# A helical minibinder against HipA N-terminal subdomain 1

The starting design was a 63-residue minibinder that laid two helices against its target, a bacterial HipA N-terminal subdomain 1 domain-containing protein.

Target sequence: MKTSGLFLSYNEDGSVILGYEDYGVDIFDGYDYEVNYRLDKSNFKLLCKCLNLTANERVEDLLIKKFGYNFDSIAFETFCKQHKIVYARYIHIG

Starting design: SELESYKKLFKASFKEYKKIYKEKLKSGSEETAPELYKYLDQLHFLYQVYKKLKEEEQKKKKQ

Structure prediction before any mutation:
């Protein structure tokens, strides 16, 4: 059973890494795909505010609802730029 | 199909990416070489387009 490849990793300094992974991708001859977005504490709070996160919701669930089960990274990047949410992007294919 | 034409269009870019990536692995460097950044940005975009085309193809099969 396949699940969404979206994950969040919370660092000790309050920064958050939002990542999406896909394994064995046929267009990449079976290589794996990964994109990560690092947001500092204030930018992660801004992201949650712009997503209208409430106390009993998980940000992962809102991200999947807004950007899809397969996480539309271009839509996410556009959303962040529109709302002046700053991130550092890392891409790996291998 | 549209999906297959798209894959052909970008095969050359991925072939060059693989060549450089494999050379980097042989050198033992864990750092992403700057010459790969252009390809990674392009292939990132390609992957998103591929996913959308694949989703649209699957929707048509269900109808």
């Amino acid at each position: 059973m396949k699940t969404s490849g979206l994950f969040l990793s919370y660092n000790e300094d309050g920064s958050v890494i939002l990542g999406y992974e896909d394994y064995g991708v046929d267009i990449f001859d079976g290589y794996d795909y990964e994109v990560n977005y690092r947001l500092d504490k204030s930018n992660f709070k801004l992201l949650c505010k712009c997503l209208n996160l409430t106390a009993n919701e998980r940000v992962e669930d809102l991200l999947i609802k807004k950007f899809g089960y397969n996480f539309d990274s271009i839509a996410f990047e556009t959303f962040c730029k529109q709302h002046k949410i700053v991130y550092a992007r890392y891409i790996h294919i291998g | 199909s549209e999906l297959e034409s798209y894959k052909k269009l970008f095969k050359a870019s991925f072939k060059e990416y693989k060549k450089i990536y494999k050379e980097k692995l042989k050198s033992g460097s864990e750092e992403t070489a700057p010459e790969l950044y252009k390809y990674l940005d392009q292939l990132h975009f390609l992957y998103q387009v591929y996913k959308k085309l694949k989703e649209e193809e699957q929707k048509k099969k269900k109808q």

Helix 1 ran from the target's loop around Phe28 to its last strand at Ile93. Helix 2 crossed the target's sheet, reaching Asp22, Tyr33 and the stretch from Asn70 to Glu77. All structures and binding outcomes here were predicted computationally, and none was measured. Each step was made on the best design so far, called the reference.

## Across the sheet and its flanking loop

The first step was L43W/Y47F/K52R. Binder Leu43 had touched target Phe28 and Ile93, Tyr47 had hydrogen-bonded to target Asp22, and Lys52 had paired with target Asp72. Introducing these substitutions sharply lowered predicted affinity. Arg52 kept the salt bridge, but Phe47 lacked the hydroxyl for Asp22 and Trp43 lost Ile93. Either loss may have mattered.

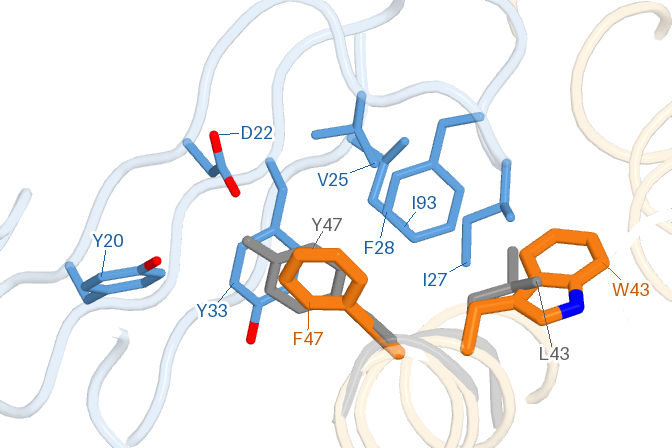
Y47F and L43W near target Asp22, Phe28 and Ile93, with old side chains gray, new ones orange and target residues blue. Here and below, any dashes link polar atoms that lie close in one sampled model; only those that persist from model to model count as bonds in the text.

In K18Y/L43I, the change at Leu43 came with replacement of a lysine that had paired with target Asp29 and touched Tyr31. Modelled affinity weakened. Ile43 kept leucine's partners, while Tyr18 met target Tyr31 and Ile93. The likelier costs were the missing salt bridge and binder Tyr17's lost hydrogen bond to the Ile93 backbone.

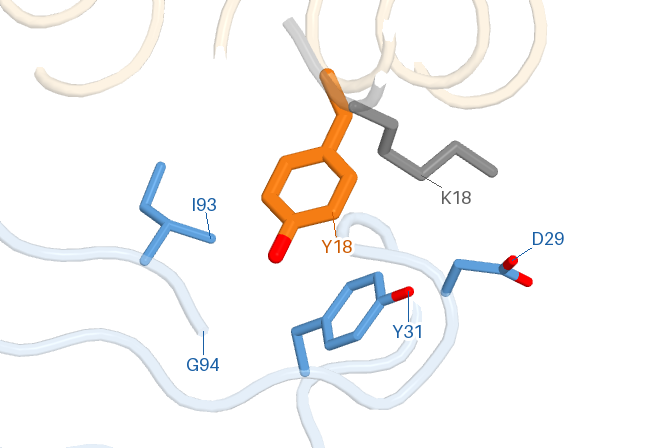
K18Y beside target Asp29, Tyr31 and Ile93.

Y21L/L43K changed Leu43 again, along with a tyrosine resting on target Tyr31, His92 and Gly94. The variant's computed affinity sank below the reference. Leu21 made no lasting contact and Lys43 kept only target Ile93, suggesting that the binder covered less of this surface.

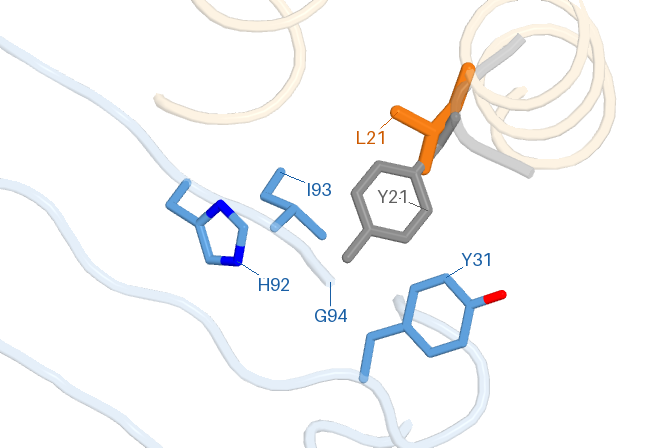
Y21L with target Tyr31, His92 and Gly94.

L43G/Y47H removed the leucine side chain from target Phe28 and Ile93 and replaced the tyrosine bonded to Asp22. Binding was predicted to be comparable, and the reference stayed. His47 preserved the Asp22 hydrogen bond. Gly43 only grazed the target, but binder Phe14 reached Ile93, so neighbouring packing may have compensated.

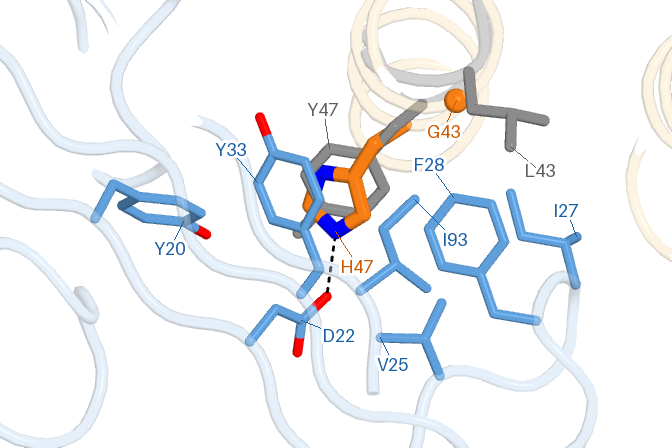
Y47H and L43G near target Asp22, Phe28 and Ile93.

L40Y/K52R replaced a leucine lying on target Ile91 and Ile93 and the lysine paired with target Asp72. Introducing them kept predicted affinity about level, and neither was carried forward. Tyr40 traded Ile93 for a hydrogen bond to the Ile91 backbone, while Arg52 let go of the target. Gains and losses perhaps cancelled.

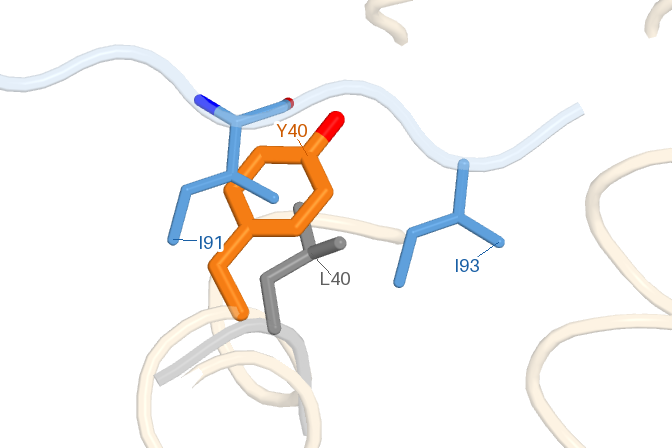
L40Y against target Ile91 and Ile93.

## Helix 1 and the edges of the site

K7L/F14Y/K54R involved one well-engaged residue, Phe14, which lay against target Phe28, Asp29 and Tyr31. Binder Lys7 had no steady partner, and Lys54 only brushed target Asp26. Predicted affinity weakened greatly. The binder could not be placed reliably, so no contacts explained the result.

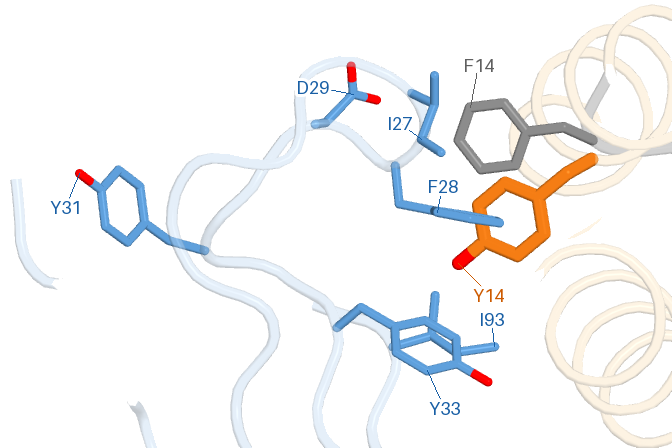
F14Y with target Phe28, Asp29 and Tyr31.

F14E/K18I/T32R replaced both binder residues touching target Asp29, plus a loop threonine outside the interface. The variant's modelled affinity fell below the reference. Glu14 and Arg32 found no stable partners, and Ile18 touched target Phe28. Swapping an aromatic ring for an acid and removing a lysine plausibly suited this acidic, partly hydrophobic loop poorly.

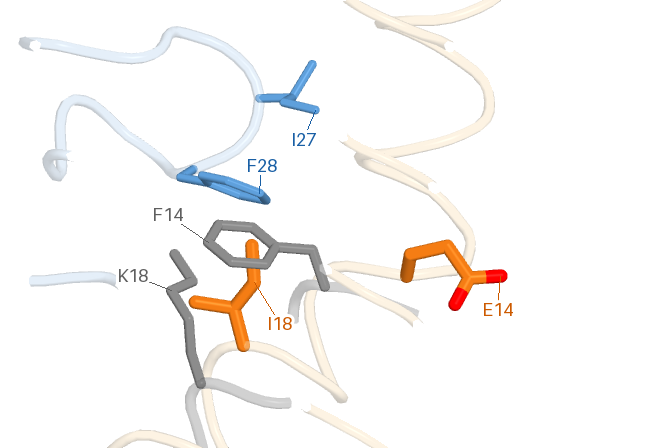
F14E and K18I near target Ile27 and Phe28, with the old binder laid onto the new pose.

Y21K/Q48D altered the tyrosine on the target's last strand and a glutamine hydrogen-bonded to target Tyr33 and the Ser73 backbone. Binding was expected to be poorer. Lys21 scarcely reached target Ile93, while Asp48 kept the backbone bond but lost Tyr33 and sat close to target Asp72. Lost packing and charge repulsion could both have contributed.

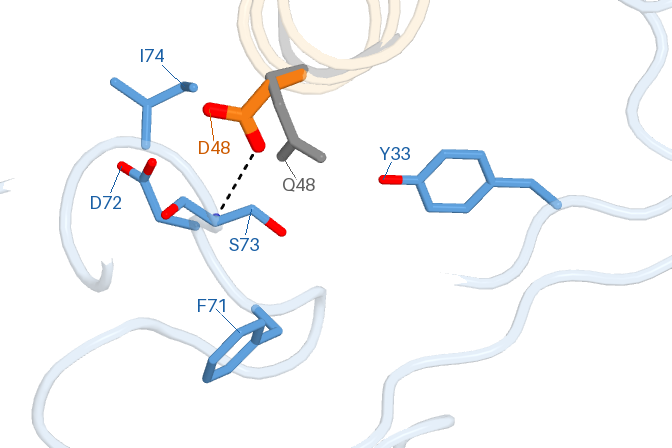
Q48D among target Tyr33, Asp72 and Ser73.

F14R/K51R/K54P changed the phenylalanine on the target's Phe28 loop, a lysine bonded to the backbone of target Asn70 and Phe71, and the peripheral Lys54. Introducing them lowered computed affinity steeply, leaving no trustworthy bound arrangement. Proline may have disrupted helix 2, though its effect could not be separated from the others.

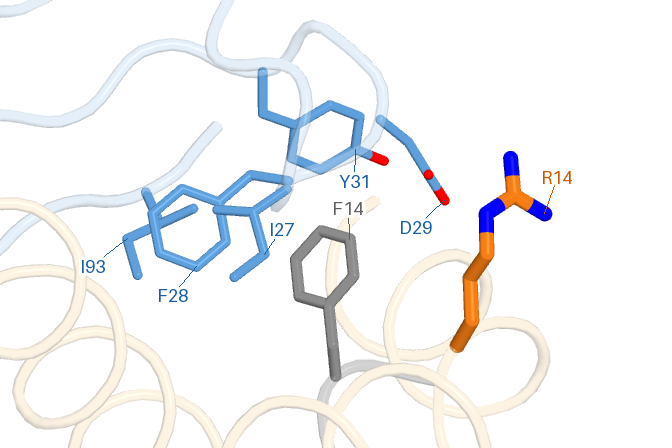
F14R near target Phe28, Asp29 and Tyr31, with the variant laid onto the earlier design's pose.

## The middle of helix 2 and the Phe28 loop

In H44Q/Q48T/V49L, the outgoing histidine had hydrogen-bonded to target Tyr33 and Glu77, and the glutamine to Tyr33 and Ser73, while the valine had no regular contact. Predicted affinity improved, and this became the reference. Gln44 hydrogen-bonded to target Tyr37, Ser73, Glu77 and Arg89, Thr48 settled against target Asp72 and Ile74, and Leu49 stayed free. Binder Lys51 also gained a salt bridge to target Asp22. A flexible amide that both donates and accepts hydrogen bonds probably suited this polar patch, although Gln44 was never tested alone.

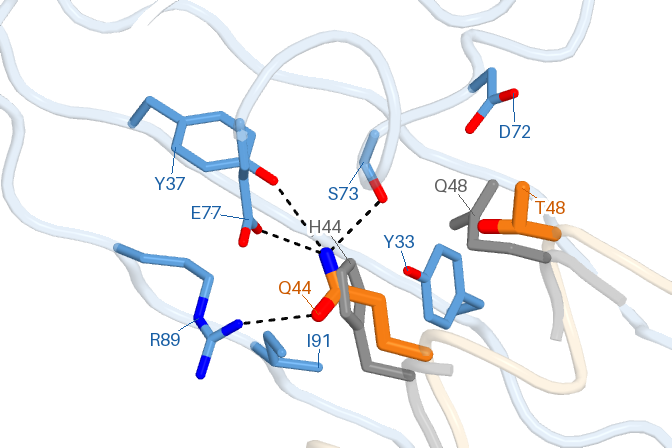
H44Q and Q48T with target Tyr37, Asp72, Ser73, Glu77 and Arg89.

F14A/D41W/E55Y replaced the ring on the target's Phe28 loop, an aspartate paired with target Arg89, and a glutamate skimming target Asn70. The variant's predicted affinity dropped far below the new reference. Ala14 kept only Phe28, Trp41 leaned on Arg89 without balancing its charge, and Tyr55 was disengaged. Reduced packing and the missing salt bridge were both plausible causes.

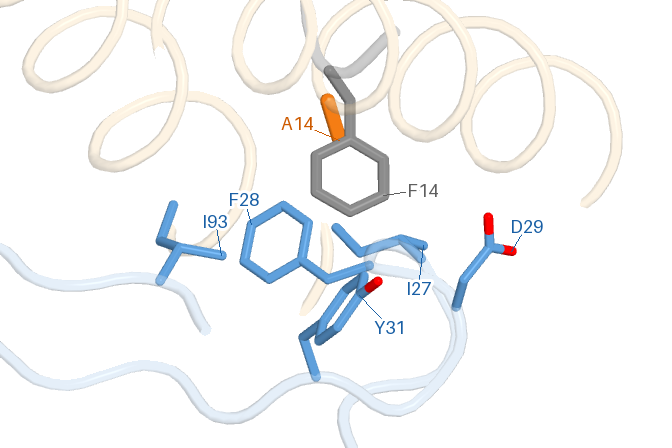
F14A beside target Phe28, Asp29 and Tyr31.

F10I/F45D changed two phenylalanines that had no steady target contact in the reference. Binding was predicted to be better, and both substitutions were carried forward. Ile10 nestled against target Ile27 and Phe28, binder Lys11 also reached Ile27, and Asp45 touched target Ile74. The smaller, branched isoleucine may have fitted the loop's hydrophobic face better, but the gain belonged to the pair.

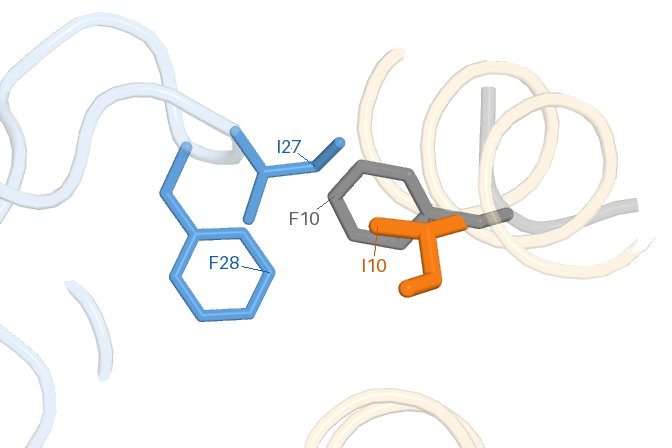
F10I against target Ile27 and Phe28.

## From Asp22 to the last strand

L40I/L49I/K51R followed. By now Leu40 spanned target Ile91, His92 and Ile93, Leu49 touched target Ile74, and Lys51 engaged target Asp22 and Asn70. Introducing these substitutions lowered modelled affinity. Ile49 kept its contact, but Ile40 held only Ile91, and Arg51 bonded to the target backbone without the Asp22 salt bridge. Side-chain shape apparently mattered even with charge and hydrophobicity conserved.

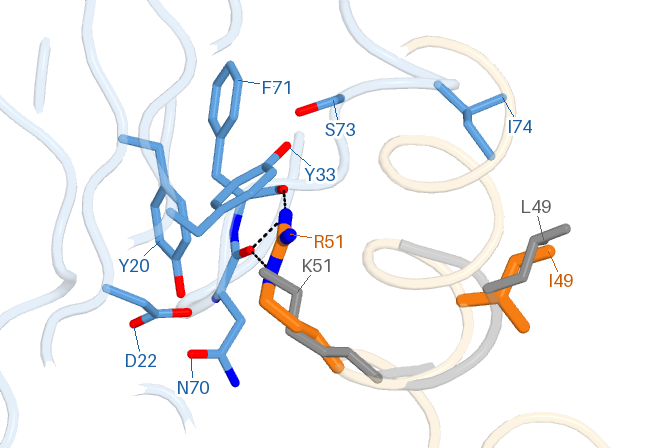
K51R and L49I near target Asp22, Asn70, Phe71 and Ile74.

Y17W/L43V/Y47K replaced two residues touching target Ile93, along with the tyrosine that bonded to target Asp22 amid Val25, Ile27, Phe28 and Tyr33. Computed affinity weakened severely. No dependable placement emerged, so disruption of both patches was only a guess at the cause.

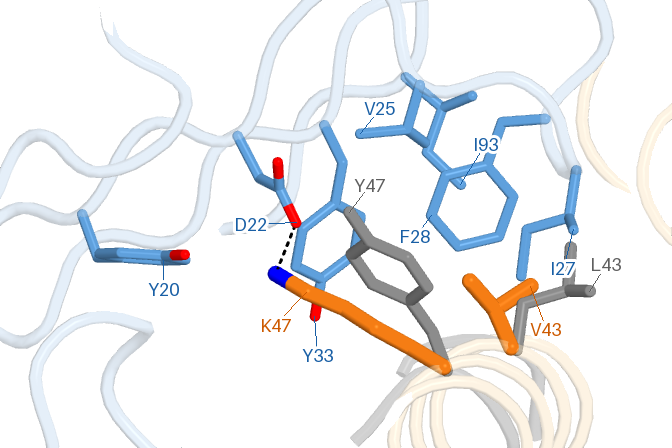
Y47K and L43V with target Asp22, Phe28, Tyr33 and Ile93.

K7M/Y21F/L40E changed a lysine now touching target Ile27, and the tyrosine and leucine that shared target His92. The variant's predicted affinity sank far below the reference. Met7 retained Ile27, but Phe21 came away, Glu40 kept only target Ile91, and binder Tyr17 lost its hold on target Ile93. A carboxylate probably suited those strand isoleucines poorly, and the missing hydroxyl may have added to the cost.

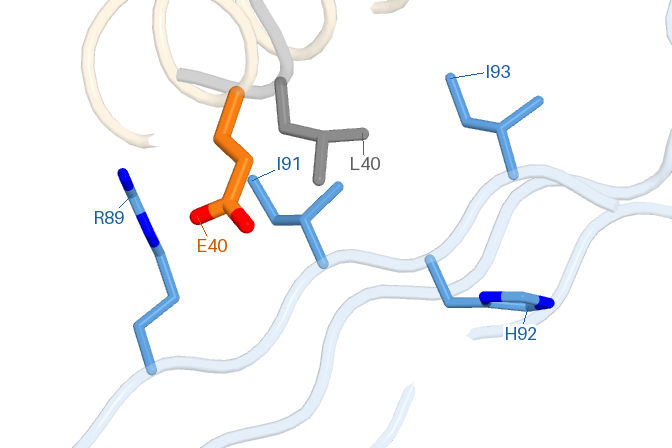
L40E beside target Arg89, Ile91, His92 and Ile93.

Y21F/L43M replaced the tyrosine on target Tyr31, His92 and Gly94 and the leucine on target Ile93. Binding was expected to be much poorer. Met43 kept Ile93 and added target Phe28, whereas Phe21 again lost steady contact. That pointed toward a role for the hydroxyl, although Tyr21 had shown no hydrogen bond to the target in the reference to explain it.

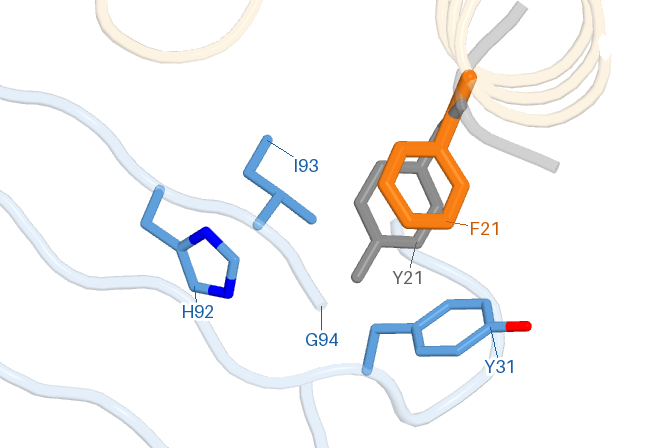
Y21F with target Tyr31, His92 and Gly94.

## The whole interface

The best design carried F10I/H44Q/F45D/Q48T/V49L. It was predicted to bind far better than the start, with a confidently modelled interface.

Final design: SELESYKKLIKASFKEYKKIYKEKLKSGSEETAPELYKYLDQLQDLYTLYKKLKEEEQKKKKQ

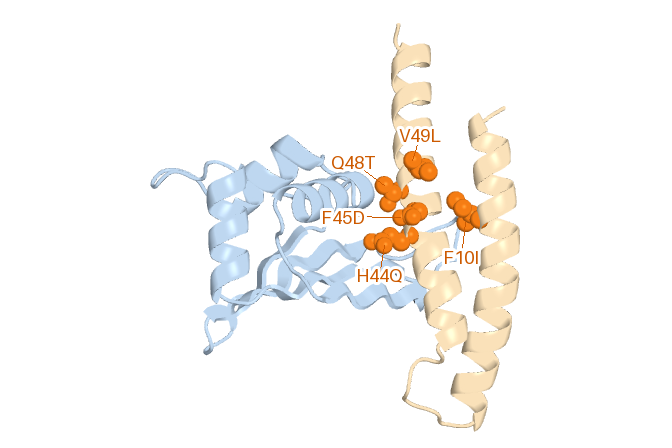
The final complex, with the target pale blue, the binder pale orange and side chains that differ from the start as orange spheres.

On helix 1, the predictions favored hydrophobic Ile10 and Phe14 against the target's Phe28 loop, Lys18 opposite target Asp29, and tyrosines at 17 and 21 along the last strand. On helix 2, they favored Leu40 over that strand, Asp41 opposite target Arg89, and Gln44 in the polar patch, with Asp45, Thr48 and Leu49 around target Ile74. Target Asp22 was best served by binder Lys51 and a hydrogen-bonding ring at 47.

Every variant that replaced binder Phe14, Lys18, Tyr21 or Lys51 had poorer predicted binding, as did those with an acid at 40 or 48. Binder positions 43 and 52 could give up their contacts in some combinations. Because substitutions always came in groups, these preferences remained inferences, but overall the predictions favored keeping the aromatic cover and charge pairs while refining the polar centre and the packing at the loop.